Reshaping a minibinder against a Knr4/Smi1-like protein

The surface covered by the binder was made mostly of loops, with short stretches of strand and helix, and it mixed aromatic side chains with charged ones. It belonged to a Knr4/Smi1-like domain-containing protein from Bacteroidota. All structures and binding effects described here came from computational prediction, not from experiments.

Target sequence: MKVNEVIDLIKSTYPDSWFKEVNQEWIKEIESKYSELPKNLKTLYNQLGYGGIGPSHYAIHVLMEPEEIYDPLTAKELAGKLIVGDDFAGCCYAYDTQDNWQFGYIEHTGEFESLEGVYSDFIDFLRALATNEKE

Starting binder, 63 residues: SLAKLITDILKLIEVVLKKILVVIKENGGDIEDPDVQQMIKNYLSGLVKKIIEMIEKYIKEEQ

Predicted complex (target, then binder):
């Protein structure tokens, strides 16, 4: 499913969602520190932005560094993981920029687990969420 | 152990509260924005639900 089709599905399934425009200068800043964002993620930010789905189902973030929300030891172990969303509880969804931007999640204990083979990326996860296929 | 449960709850509280601070920062510090307020409510509700689940699991495992 294309990114624009997933966006339309989110908006029709969760009409109470809200989204704000992502600053292009922020995207450049992240790419200078890490690497170029995956094409689908950049398209998501350019066409949808960041905000709240549902209004209480999931958050989409501008990419957060682990140092912003974890203690220093946990943040060091998560170096290079960038948080793209969360479930409003303790689970974060993230990309591993040090391993080809593979998609995964971080439990509240601070341990990263790859979702490679389950979801191809965050957009595929959002598609599954919006079709009630999320696992 | 009870000590581990308390430590895990405190870590969860810190993570969720820091996520709230990040949301506020992303919106220019505008805590009067209804969308920001809804996000804060979502995080606090999710935190309470998760803590209850952790305590219930601990009680069952001690039986």
């Amino acid at each position: 499913m294309k990114v624009n089709e997933v966006i339309d599905l989110i908006k029709s399934t969760y009409p109470d969602s809200w989204f704000k425009e992502v600053n292009q200068e922020w995207i450049k800043e992240i790419e200078s520190k890490y690497s170029e964002l995956p094409k689908n993620l950049k398209t998501l930010y350019n066409q949808l932005g960041y905000g709240g789905i549902g209004p209480s189902h999931y958050a989409i973030h501008v990419l957060m560094e682990p140092e912003e929300i974890y203690d220093p030891l946990t943040a060091k172990e998560l170096a290079g993981k960038l948080i793209v969303g969360d479930d409003f509880a303790g689970c974060c969804y993230a990309y591993d920029t040090q391993d080809n931007w593979q998609f995964g999640y971080i439990e509240h204990t601070g341990e990263f687990e790859s979702l490679e083979g389950v979801y191809s990326d965050f957009i595929d996860f959002l598609r599954a969420l919006a079709t009630n296929e999320k696992e | 152990s009870l000590a581990k449960l308390i430590t895990d709850i405190l870590k969860l509280i810190e993570v969720v509260l820091k996520k709230i601070l990040v949301v506020i920062k992303e919106n220019g510090g505008d805590i009067e924005d209804p969308d920001v307020q809804q996000m804060i409510k979502n995080y606090l509700s999710g935190l309470v639900k998760k803590i209850i689940e952790m305590i219930e699991k601990y009680i069952k495992e001690e039986q």

The binder met this surface with two helices. The first ran from the target's His108 and Asp71, past Ile69 and Met64, to Tyr50. The second faced the target's Trp18, Pro55, Asp86 and Phe88. Each candidate was made from the best design so far, called the reference, and compared with it.

With Val22 to Ala in place, the binder was predicted to outperform the starting design. This first-helix position lay against the target's Met64 before and after, while binder Lys18 and Lys19 gained hydrogen bonds to the target backbone at Tyr70 and Cys91. A smaller side chain may have let the helix settle closer. This candidate became the reference.

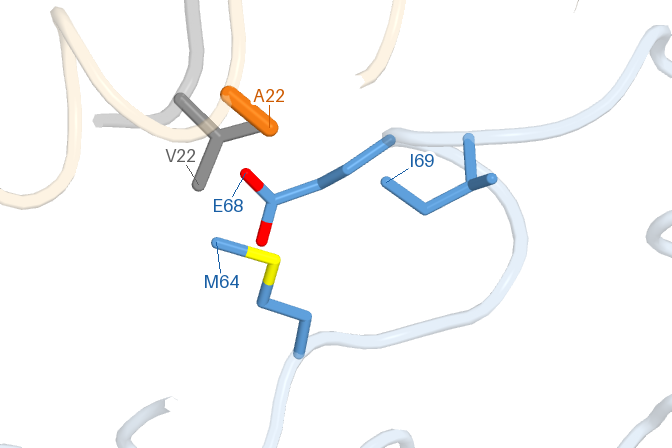
Val22 to Ala near target Met64, Glu68 and Ile69, with the old side chain gray, the new one orange and target residues blue. These views use one predicted model apiece and draw its polar contacts as dashes; a bond that most other predictions lack is treated as absent in the text.

When Glu14 to Lys and Glu26 to Asp were introduced, the modelled complex was weaker. Lys14 removed a like-charge pairing with the target's Asp71 but hardly reached it. Asp26 kept its backbone hydrogen bond to target Tyr50, yet lost glutamate's contacts with His61, Val62 and Met64. The shorter reach probably outweighed any relief from repulsion.

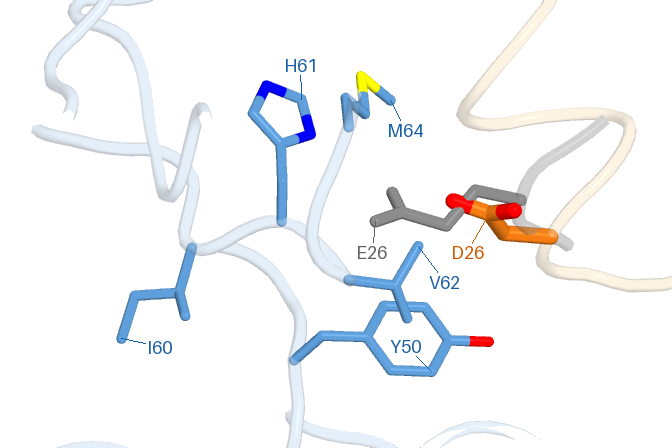
Glu26 to Asp near target Tyr50, His61, Val62 and Met64.

The next candidate, Asn42 to Ala, brought no predicted change from the reference. This second-helix position gave up a hydrogen bond to the backbone of target Pro55 but still rested on Ser56 and Phe88, which apparently sufficed here. The replacement was not kept.

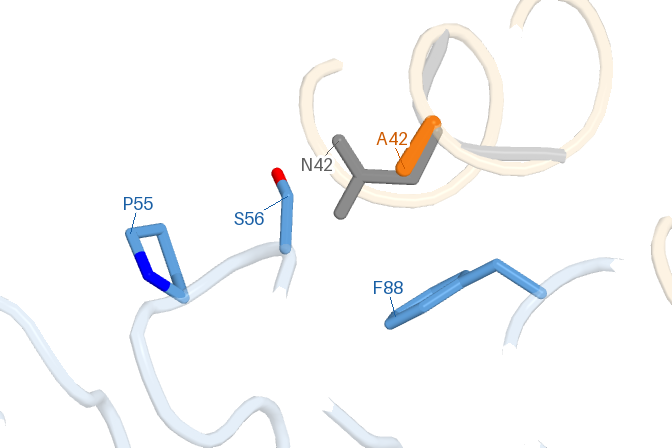
Asn42 to Ala beside target Pro55, Ser56 and Phe88.

With Asn42 to Ala and Met54 to Glu together, predicted binding weakened. Ala42 behaved as before, and position 54 lost a faint contact with the target's His108. Since Ala42 alone had been neutral, the cost seemed to come from Glu54 or the combination, though so small a contact hardly explained it.

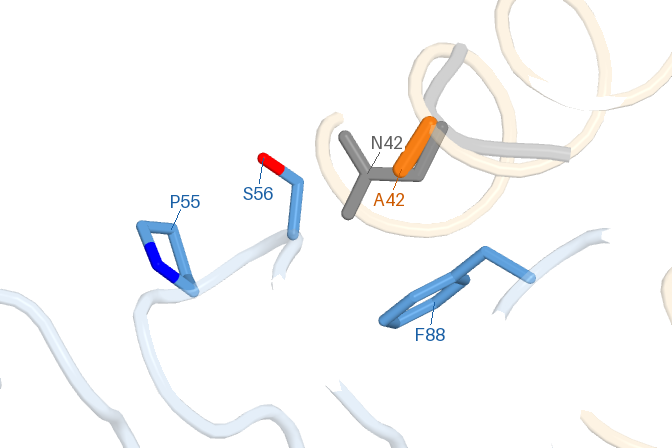
Asn42 to Ala in the paired candidate, with target Pro55, Ser56 and Phe88.

Changing Val15 to Thr and Glu26 to Met sent computed binding down. Thr15 still met the target's Tyr70, but brought a hydroxyl to a nonpolar contact. Met26 reached target Tyr50, Val62 and Met64 without glutamate's hydrogen bonds to His61 and the Val62 backbone. Either replacement could have been responsible.

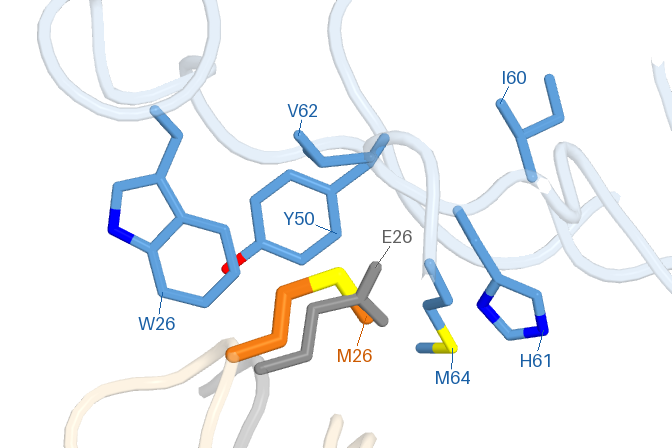
Glu26 to Met among target Tyr50, His61, Val62 and Met64.

For the candidate with Glu26 to Asp and Asp35 to Gly, predicted binding strength seemed lower than for the reference. Asp26 again held only the target's Tyr50. Gly35 nearly lost contact with target Trp18, and glycine's flexibility may also have loosened the second helix.

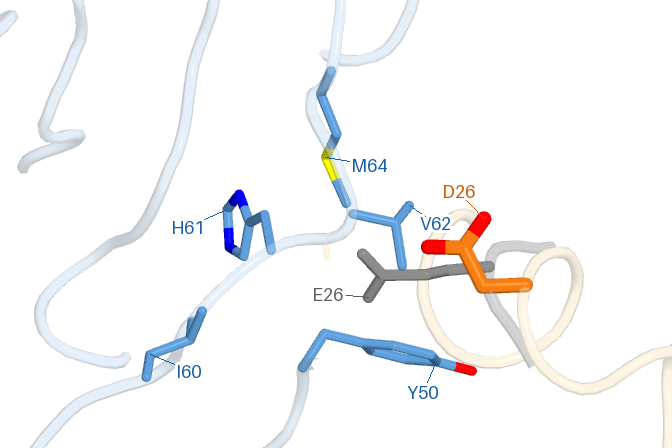
Glu26 to Asp facing target Tyr50, His61, Val62 and Met64.

With Val23 to Leu in place, the binder underperformed the reference in the prediction. Valine had only grazed the target's His61 and Met64, and leucine made no lasting contact. Binder Glu26 lost its hold on target His61, and binder Lys18 its bond to target Tyr70, suggesting that the extra bulk shifted the first helix.

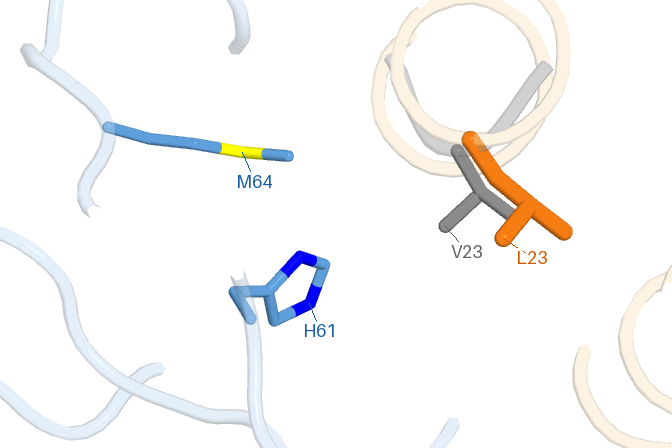
Val23 to Leu near target His61 and Met64.

When Glu26 to Ala was introduced alone, the complex was predicted to be weaker. The hydrogen bonds to the target's Tyr50, His61 and Val62 vanished, leaving only glancing contact. Together with the aspartate and methionine candidates, this suggested that the site suited both glutamate's length and its polar tip.

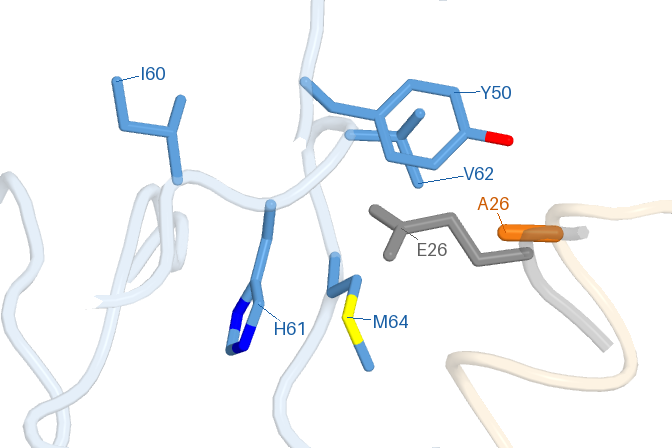
Glu26 to Ala with target Tyr50, His61, Val62 and Met64.

The pairing of Asp35 to His with Val48 to Ala was a predicted improvement on the reference. Histidine kept aspartate's contact with the target's Trp18, and its ring may have suited that aromatic neighbour better. Position 48 stayed off the target, so any effect there was presumably indirect. Neither could be credited alone, and both entered the new reference.

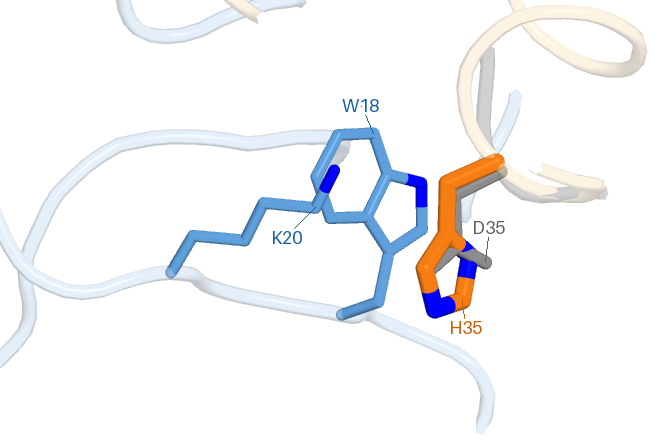
Asp35 to His beside target Trp18 and Lys20.

With Asn42 to Ala made in this reference, computed binding weakened. The bond to target Pro55 disappeared as before, but now binder Ala22, Lys25 and Glu26 also lost contacts with target Met64, Glu68 and Tyr50, respectively. A replacement tolerated in one background thus appeared costly in another.

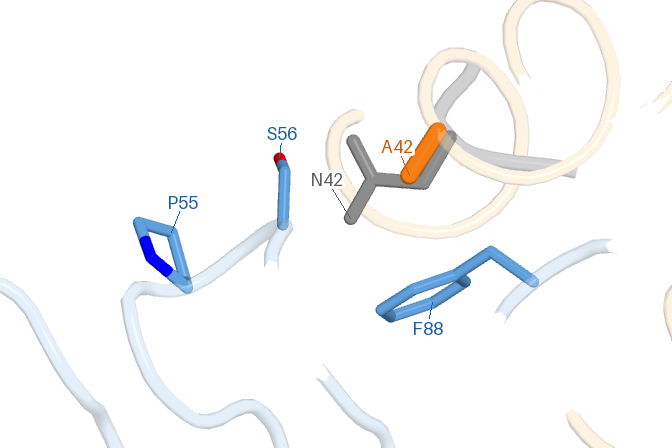
Asn42 to Ala next to target Pro55, Ser56 and Phe88.

Changing Lys19 to Ala and Leu47 to Asp left predicted binding where it was. Ala19 lost lysine's hydrogen bonds to the target backbone at Ala89 and Cys91, and scarcely reached Ile69 and Asp86. Position 47 remained at the fringe of target Phe88. Lysine's bonds may have only just repaid the cost of taking its charge out of water. The reference stood.

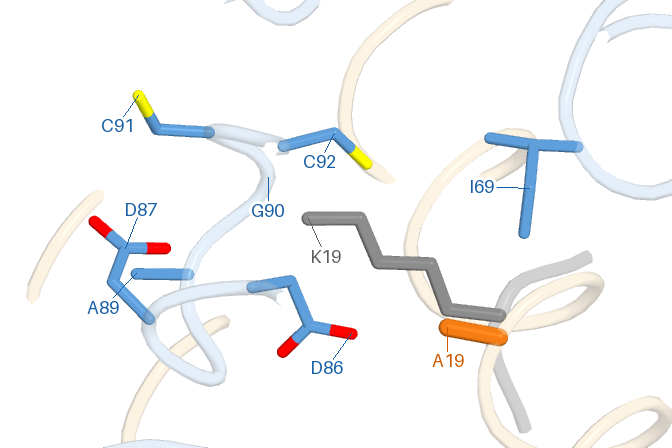
Lys19 to Ala among target Ile69, Asp86, Ala89 and Cys91.

For Lys11 to Tyr with Val16 to Ile, modelled binding strength seemed level with the reference. Tyr11 gave up a salt bridge to the target's Asp71, while Ile16 kept valine's contact with target Ala89. The bridge may have been worth little, or been offset by a new hydrogen bond from binder Asn42 to target Ser56. Neither replacement was kept.

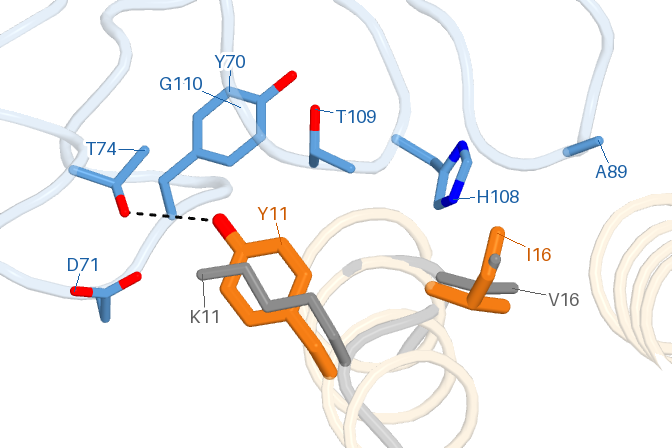
Lys11 to Tyr and Val16 to Ile near target Asp71, Ala89, His108 and Thr109.

With Tyr43 to Trp in place, the binder was predicted to fall far below the reference. From the second helix, tyrosine had hydrogen-bonded to the target's His61 and Asp86 while leaning on Phe88. Tryptophan touched all three but lost the His61 bond, and binder Lys11 lost its salt bridge to target Asp71. The larger ring probably disturbed a close fit.

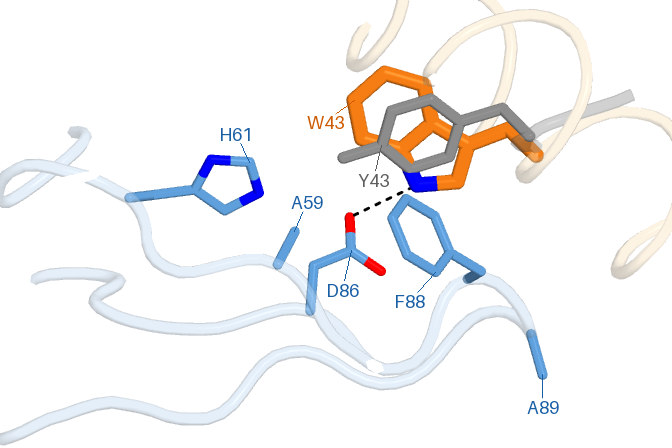
Tyr43 to Trp among target His61, Asp86 and Phe88.

When Lys18 to Trp and Lys25 to Glu were introduced, the computed complex was weaker. Trp18 stayed against the target's Ile69 but lost both contact and hydrogen bond with Tyr70. Glu25 turned a salt bridge with target Glu68 into a meeting of negative charges. Both first-helix changes plausibly contributed.

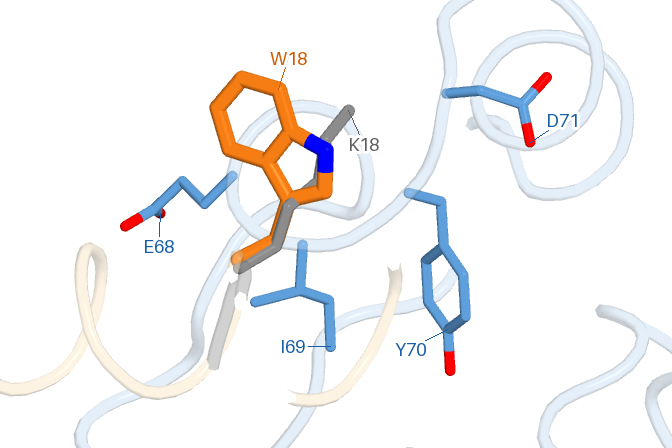
Lys18 to Trp beside target Glu68, Ile69, Tyr70 and Asp71.

The candidate carrying Lys57 to Glu showed no predicted change from the reference and was set aside. Neither side chain, late in the second helix, engaged the target, which probably explained why reversing the charge did not matter.

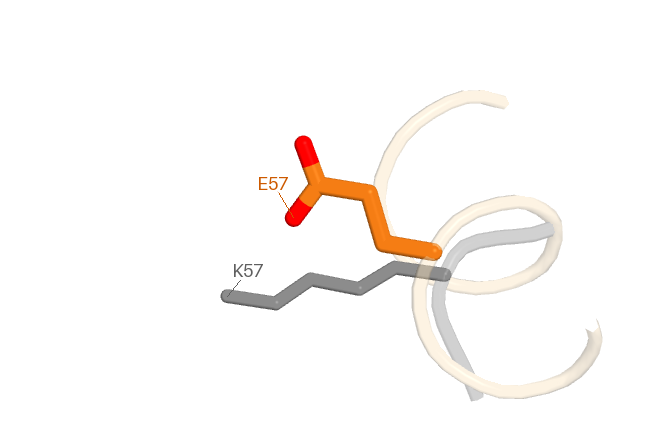
Lys57 to Glu, with no target residue near enough to be drawn.

With Tyr43 to Lys, modelled binding weakened. Lysine kept the hydrogen bond to the target's His61, formed a salt bridge with Asp86 and touched Phe88, although binder Lys11 again lost its bridge to target Asp71. Keeping the polar partners was apparently not enough without tyrosine's rigid ring.

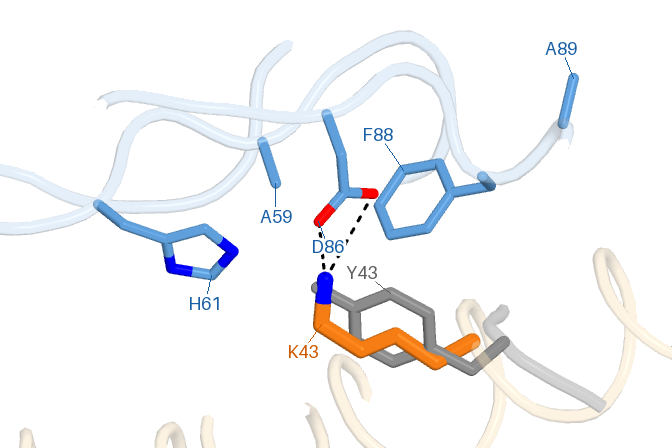
Tyr43 to Lys among target His61, Asp86 and Phe88.

Changing Asn27 to Lys brought predicted binding down. At the end of the first helix, asparagine had hydrogen-bonded to the target's Lys20, whereas lysine merely brushed target Tyr50. Binder Glu26 also lost its bond to target His61. A positive charge was probably a poor neighbour for the target's own lysine.

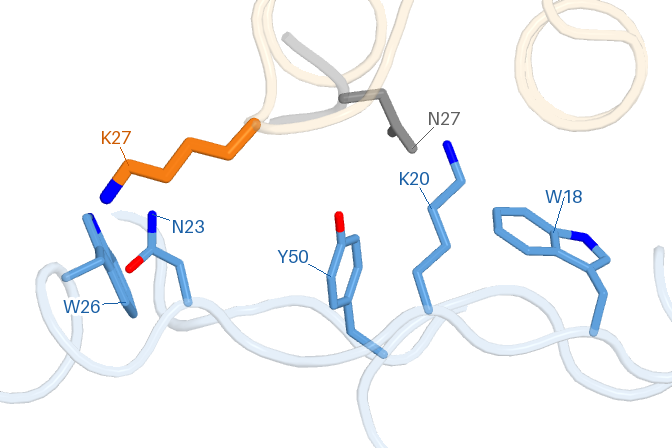
Asn27 to Lys near target Trp18, Lys20 and Tyr50.

For Val15 to Gly with Asn27 to Leu, computed binding strength seemed lower than for the reference. Glycine gave up valine's contacts with the target's Tyr70 and His108 and may have destabilized the helix. Leu27 lay against target Trp18, Lys20 and Tyr50 but lacked the hydrogen bond to Lys20. The two effects could not be separated.

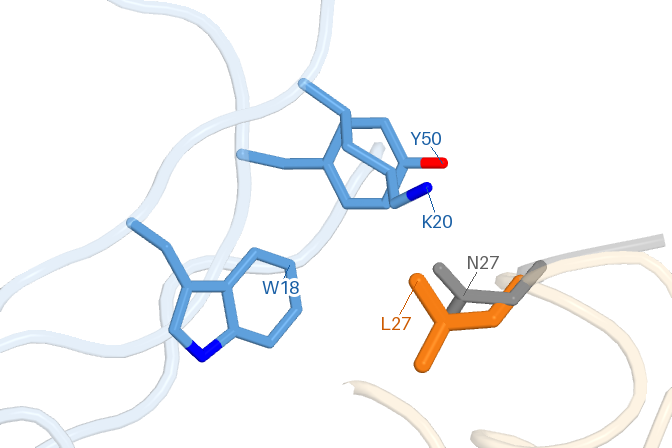
Asn27 to Leu beside target Trp18, Lys20 and Tyr50.

With Lys19 to Leu in place, the binder was predicted to outperform the reference. Leucine dropped lysine's hydrogen bonds to the target backbone, kept contact with the target's Ile69 and Asp86, and added Cys92. It probably filled space that alanine had left empty, without burying a charge. The replacement was carried forward.

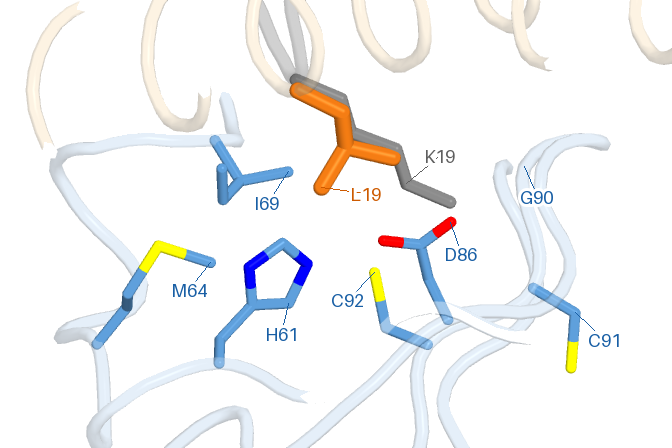
Lys19 to Leu among target Ile69, Asp86 and Cys92.

That candidate was the best overall, combining Lys19 to Leu, Val22 to Ala, Asp35 to His and Val48 to Ala. It was predicted to bind far better than the starting design, and its interface was modelled with confidence.

Final binder: SLAKLITDILKLIEVVLKLILAVIKENGGDIEDPHVQQMIKNYLSGLAKKIIEMIEKYIKEEQ

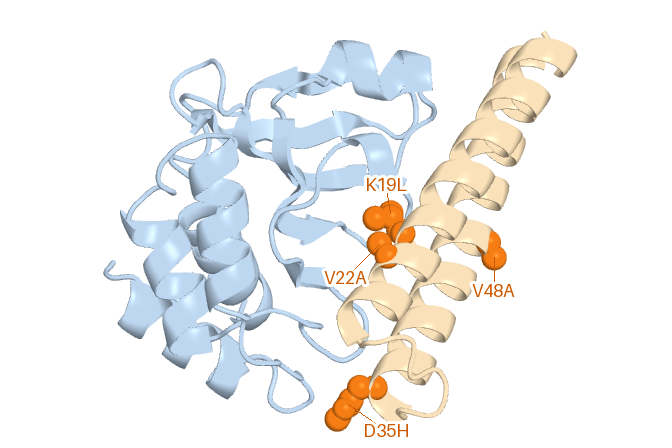
The final complex, with the target pale blue, the binder pale orange and side chains that differ from the start as orange spheres.

Against this target, the predictions favored a binder with well-matched polar anchors: Tyr43 at the target's Asp86 and Phe88, Glu26 reaching target Tyr50 and His61, Asn27 bonding to target Lys20, and Asn42 bonding to the backbone of target Pro55. They preferred a medium-sized nonpolar side chain at binder position 19 and a small one at 22. The favored design also placed Val15 on target Tyr70, and His35 and Met39 on target Trp18, though none of these was tested alone.

The predictions argued most strongly against tryptophan at binder position 43, and also against lysine at 43 or 27, extra bulk at 23, and trimming Glu26 or, in the later background, Asn42. Paired replacements suggested, less firmly, avoiding glycine in the contact helices and a negative charge opposite the target's Glu68.